# Shaping a nanobody against a bacterial DZANK-type domain

The target is a bacterial DZANK-type domain-containing protein, possibly just one domain of it.

Target sequence: MAVCNRCGKEMSDASVTTCEGNDSVTYPDGKALPTVPYDPGRLHLPKWFRCPDCNVVPGGRHHSNCDQEYCPNCGGQLISCDCFDAV

Starting nanobody: QVQLQESGGGLVAAGGSLRLSCAASGNIDSILMEGWYRQAPGKERELVASINRNGITSYADSVKGRFTISRDNAKNTVYLAMASLKPEDTAVYYCAALLRGSGSYPYESEEDYYYWGQGTQVTVSS

A model of the two together, with the target as the first chain:
Amino acid sequence: MAVCNRCGKEMSDASVTTCEGNDSVTYPDGKALPTVPYDPGRLHLPKWFRCPDCNVVPGGRHHSNCDQEYCPNCGGQLISCDCFDAV
Amino acid sequence: QVQLQESGGGLVAAGGSLRLSCAASGNIDSILMEGWYRQAPGKERELVASINRNGITSYADSVKGRFTISRDNAKNTVYLAMASLKPEDTAVYYCAALLRGSGSYPYESEEDYYYWGQGTQVTVSS
């Protein structure tokens, strides 16, 4: 059982299509950008295919800490990119 | 790196059953999802069934209700139980592993994010 710490929903629940509240990313400088929705085409998966990590539908917003969520600022992996480094 | 070894293919009459196995070894902690693809002569490879590291499964419409994917974590082995087989299920079946994303760039090609087994032939006679 995997529960998202942002929205509180069970990720394996097929009725849960998106992470409510994952609308923007705020960076250390105060900039806020819209989150990047899940796109199966980036993984060469069929267009109906739910995210293989967090299980959201195509066009949905990724659940917390999803490996497949991209940073809207740099295009890299959101959970590991340099955009959050204190400078 | 990950190594995948398939087994269990063969010839079966229509309406019959087979179970394919895919044993994984190597850096298995990097695997996000394992799945079965198939490729019939003259057709593109298609995703048939998948199971992710959280146990969530997915199936192509053409096999729903007939095929079941499962995983034995103690053996690092994924199974595809195929029932009610039809001649149109005839194909080479490939086990594949999709790796977890890392670093700052997305995957751009199949070899960047999938490891593949050698394939196992399934032939369903009418």

Numbering is sequential along each chain, not by an antibody scheme. All structures and binding effects here come from computation, not from laboratory measurement.

The starting nanobody sits mostly on target loops. Its CDR1, CDR2 and framework residue L47 gather around the target's F49 and P52, while CDR3 reaches from target L43 and H44 to D67, Y70, Q77 and S80. Each mutant is built on, and compared with, the best design so far, called the template.

## The loops around target P52 and D67

The first mutant is L32→V + R100→K. In CDR1, L32 rests against target P52, D53 and Q68, while R100 in CDR3 forms a salt bridge with target D67. The predicted interaction suffers. No reliable pose emerges, so neither swap can be blamed individually.

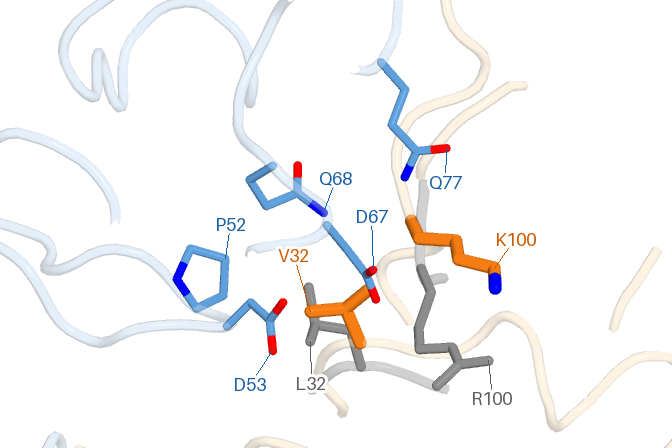
L32→V + R100→K near target P52, D53, D67 and Q68, with old side chains gray, new ones orange and target residues blue. These views use one predicted model apiece and draw its polar contacts as dashes; the discussion ignores those that don't recur across predictions.

Y59→W enlarges a CDR2 residue that only grazes target W48. In predicted binding, this is neither a gain nor a loss. Tryptophan makes the same marginal contact, suggesting a peripheral position.

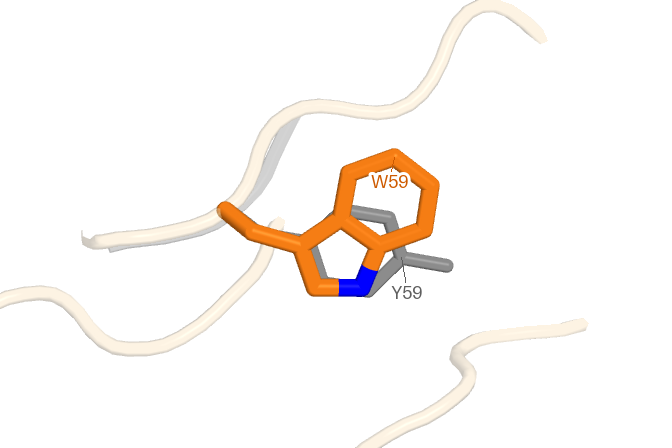
Y59→W, with no target residue close enough to draw.

N52→Y replaces a CDR2 asparagine that hydrogen-bonds to the backbone of target P52. Predicted affinity falls, and the complex cannot be placed with confidence. A large ring may not fit so near the target's backbone.

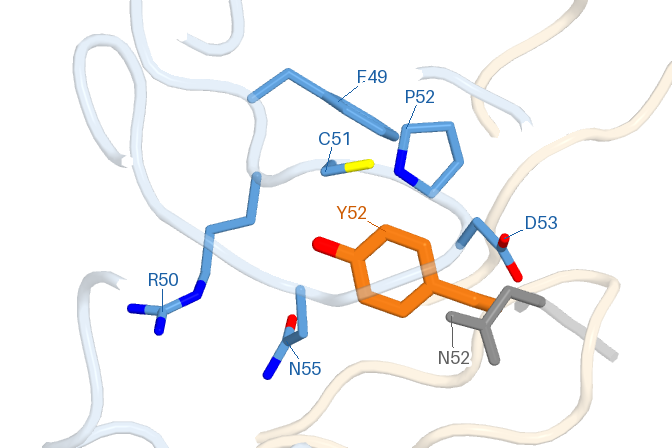
N52→Y beside target F49, P52, D53 and N55.

N52→G + L99→R removes that same asparagine and changes a CDR3 leucine with no consistent target contact. The modelled interaction benefits, and this mutant becomes the template. G52 has no stable contact, R99 just brushes target Q68, and binder R53 loses its salt bridges to target D53 and D67. These contacts do not explain the gain, and neither swap can claim it alone.

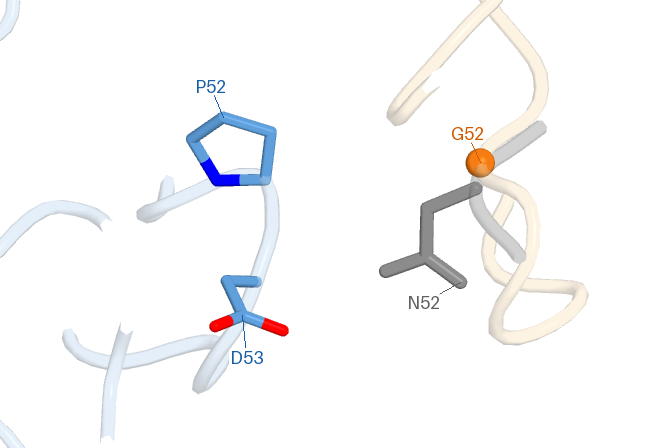
N52→G beside target P52 and D53.

## The target's F49, L43 and D67 patches

In S58→K + Y113→W, the CDR2 serine lies against target F49. The CDR3 tyrosine touches target L43 and H44 and hydrogen-bonds to the backbone of R42. Computed binding is level with the template, which stays. K58 touches target F49 and R50, while W113 keeps the hydrogen bond and L43 but leaves H44, which gains backbone hydrogen bonds with binder E108 and E110. Gains and losses may cancel.

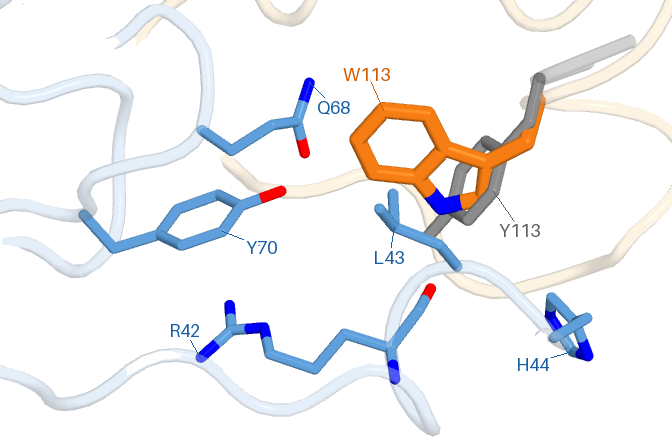
Y113→W near target R42, L43 and H44.

R100→K + G101→M changes the arginine paired with target D67 and a glycine that skims target D67, Q68 and Q77. Predicted affinity improves, and both swaps are carried forward. K100 touches D67 without the salt bridge. M101 hydrogen-bonds to D67 through its backbone and nestles among target D67, Q68, Y70 and Q77, while binder Y107 gains contacts with target L43 and Q68. Methionine plausibly fills space that glycine leaves empty, though it is not tested alone.

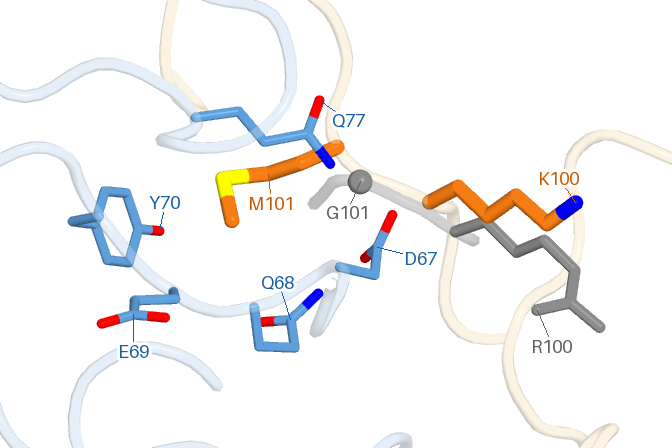
R100→K + G101→M among target D67, Q68, Y70 and Q77.

L32→Y + Y107→S alters the leucine on target P52, D53 and Q68, and the CDR3 tyrosine that touches target L43 and hydrogen-bonds to Q68. The predicted interaction suffers badly. Y32 adds contact with target D67 and a hydrogen bond to Q68, but S107 only grazes target R42. Binder M33 loses target P52, and binder N54 loses its hydrogen bonds to the target backbone. Crowding at 32, the missing ring at 107, or both could be responsible.

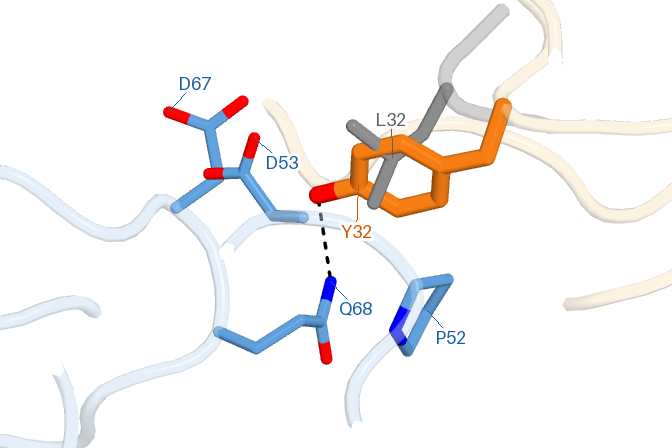
L32→Y beside target P52, D53, D67 and Q68.

## Facing target F49

S58→H puts a ring in place of the serine on target F49. In modelled binding, this is a large step backward. H58 touches target W48 and F49, but binder S50 loses F49, I56 loses target S12, and M101 shifts its backbone hydrogen bond from target D67 to Q77. The rigid ring may push the nanobody out of position.

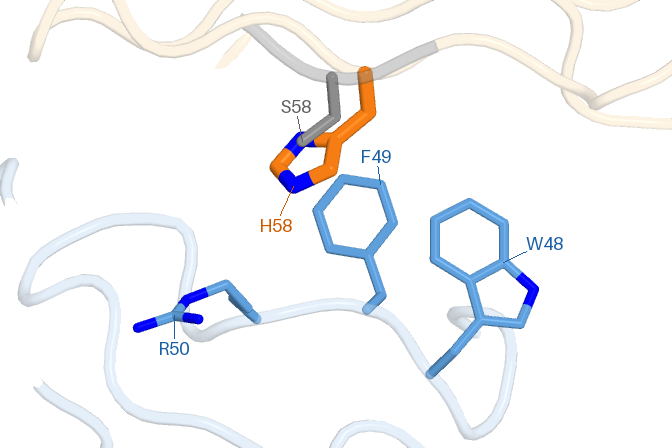
S58→H near target W48, F49 and R50.

M33→Y replaces the CDR1 methionine lying across target F49 and P52. Predicted affinity drops sharply. The prediction settles on no dependable pose, perhaps because tyrosine is too broad and stiff for this space.

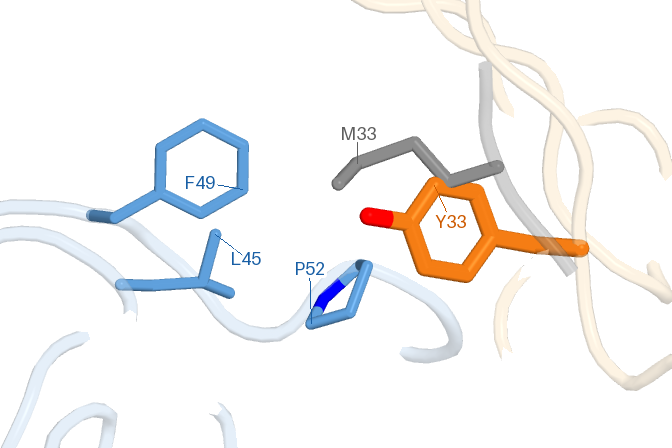
M33→Y near target L45, F49 and P52.

M33→I offers the same two target residues a branched hydrophobic side chain. The computed interaction suffers heavily. I33 keeps F49 but misses P52, which binder L98 also loses, and M101 moves off target D67. Together with the tyrosine result, this suggests that methionine's reach and flexibility matter more than hydrophobicity alone.

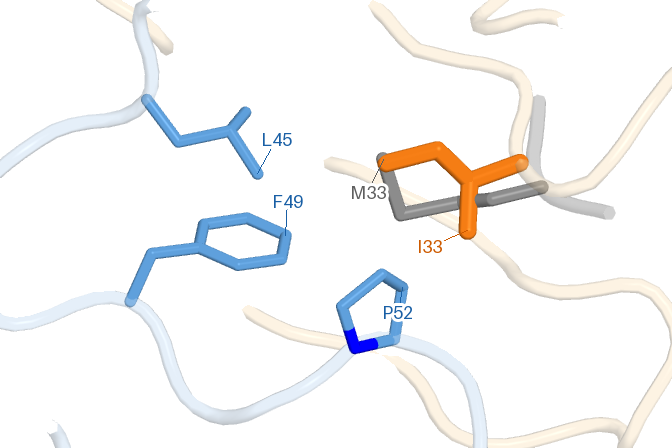
M33→I near target L45, F49 and P52.

S58→N modestly enlarges the serine against target F49. This is a step backward in predicted binding. N58 keeps that contact, but binder I56 loses target S12 and M101 no longer rests against target D67. Asparagine and histidine both branch close to the backbone, which may fit worse than small serine or slender lysine, although lysine is only tested alongside another swap.

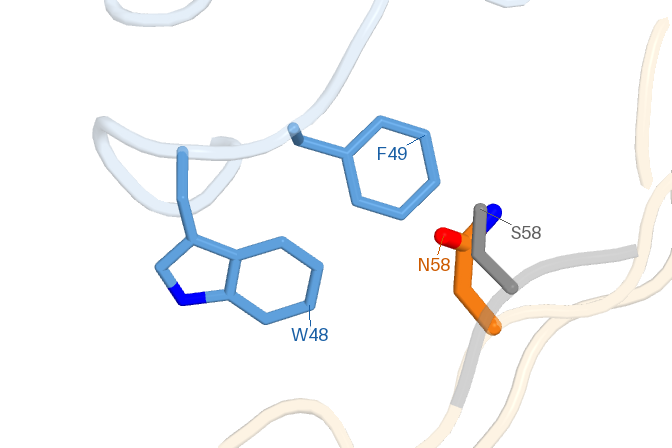
S58→N beside target W48 and F49.

## CDR3 along target S80 and L43

S104→L replaces a serine that touches target C81 and hydrogen-bonds to the backbone of D82. Predicted affinity is retained, and the template stays. L104 finds no lasting partner, and binder I56, G103 and Y107 each lose a contact. That this costs so little suggests the serine's contacts are dispensable.

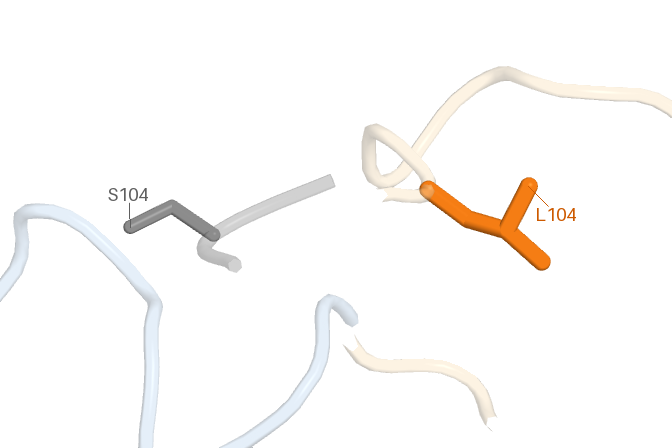
S104→L, with the old binder laid onto the new pose and no target residue close enough to draw.

Y113→L trims the tyrosine that touches target R42, L43 and H44 and hydrogen-bonds to the R42 backbone. The modelled interaction benefits, making this the new template. L113 touches only target L43, and binder Y107 loses target L43 and Q68. However, binder M33 gains target L45, and E108 gains a backbone hydrogen bond to target H44. A compact hydrophobic side chain may suit L43 and let the surrounding loops settle better than tyrosine or tryptophan does.

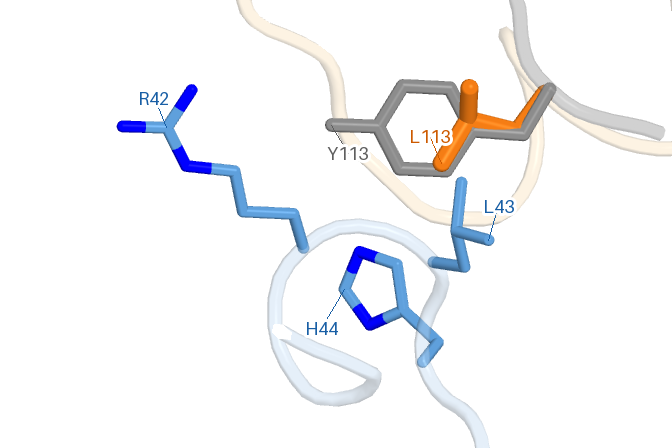
Y113→L beside target R42, L43 and H44.

G103→Q adds a side chain where glycine skims target G76, Q77 and S80. Computed binding neither gains nor loses, so glycine stays. Q103 rests against target S80 and C81, but extra contact along this edge appears to count for little.

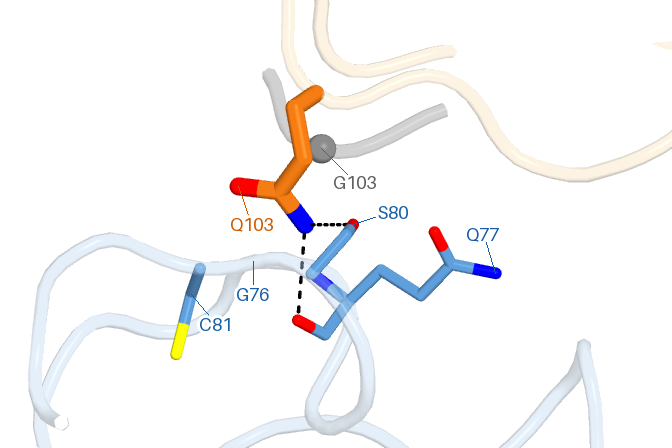
G103→Q near target G76, Q77, S80 and C81.

S104→G + Y114→R changes two CDR3 residues. In this template S104 has no persistent contact, while Y114 hydrogen-bonds to the backbone of target L43. Predicted affinity holds steady, and neither swap is kept. R114 preserves that bond, G103 and G104 form backbone hydrogen bonds with target Q77, and binder Y105 meets target G75 and G76. The flexible loop seems to rearrange without net benefit.

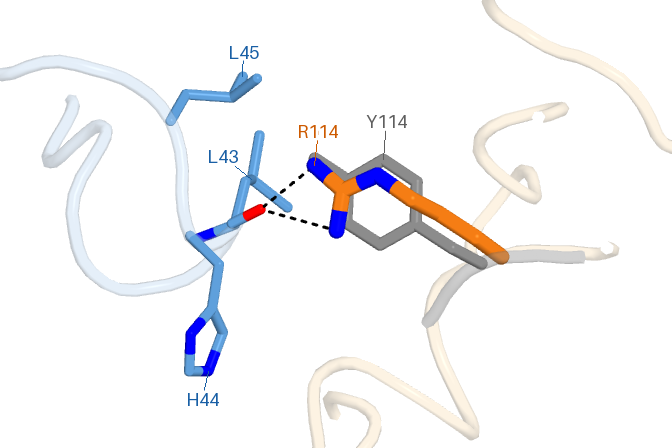
Y114→R near target L43, H44 and L45.

## CDR2 at target P52 and D53

N54→D + S104→G pairs the swap of that idle serine with one in CDR2, where N54 touches target M1 and hydrogen-bonds to the backbone of P52 and D53. The predicted interaction suffers. G104 again bonds to target Q77, but D54 loses steady contact with the target. Aspartate lacks asparagine's hydrogen-bond donor, and its charge may be repelled by target D53.

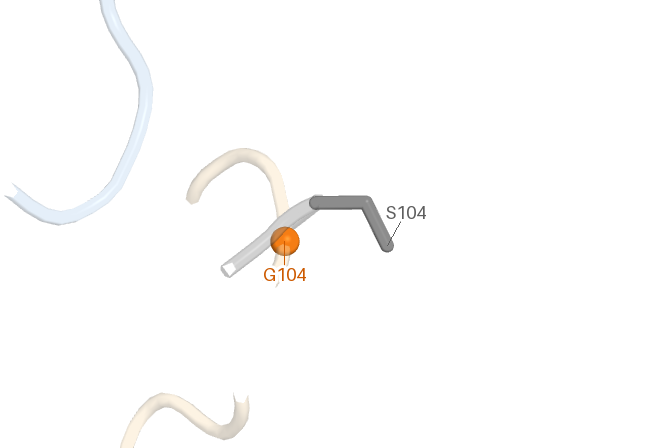
S104→G, with no target residue close enough to draw.

N54→D + Y114→R changes the same asparagine along with the tyrosine bonded to target L43. In modelled binding, this is a step backward from the template. R114 keeps its bond and binder L113 gains target H44, yet D54 again has no stable partner. Since S104→G and Y114→R are neutral together, N54→D is the likely cause of both setbacks.

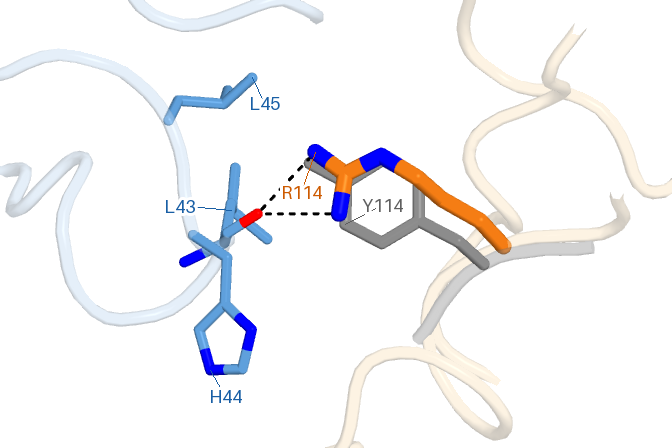
Y114→R beside target L43, H44 and L45.

## What the target wants

The best design carries N52→G + L99→R + R100→K + G101→M + Y113→L. Its interface is modelled with confidence, and it is predicted to bind far better than the starting nanobody.

Final nanobody: QVQLQESGGGLVAAGGSLRLSCAASGNIDSILMEGWYRQAPGKERELVASIGRNGITSYADSVKGRFTISRDNAKNTVYLAMASLKPEDTAVYYCAALRKMSGSYPYESEEDLYYWGQGTQVTVSS

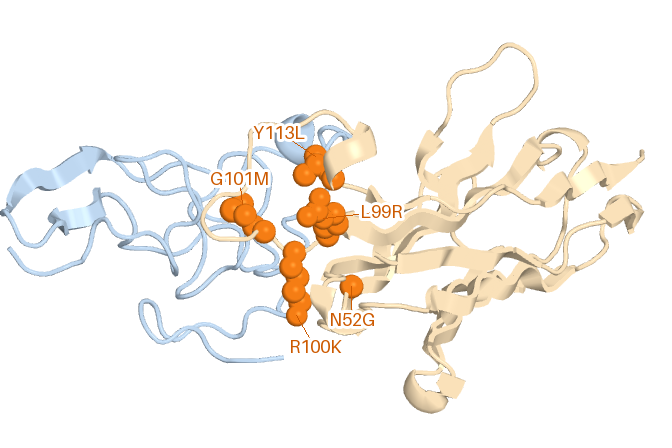
The final complex, with the target pale blue, the binder pale orange and side chains that differ from the start as orange spheres.

The predictions favor a long, flexible methionine at binder position 33 across target L45, F49 and P52, with L32 beside it and a small serine at 58 against F49. At 54, they favor a neutral amide that can donate hydrogen bonds to the backbone of target P52 and D53.

In CDR3, they favor methionine at 101, together with K100, against the target's D67, Q68, Y70 and Q77 patch. A compact leucine at 113 joins L98 on target L43, while binder E108, E110 and Y114 hydrogen-bond with target H44 or L43. Binder positions 59, 103, 104 and 114 appear tolerant of the swaps tried.

The predictions disfavor tyrosine at 33 or 52, isoleucine at 33, histidine or asparagine at 58, probably aspartate at 54, and the pairing L32→Y + Y107→S. The starting salt bridges appear dispensable, and a new contact is no bargain if it unseats its neighbors.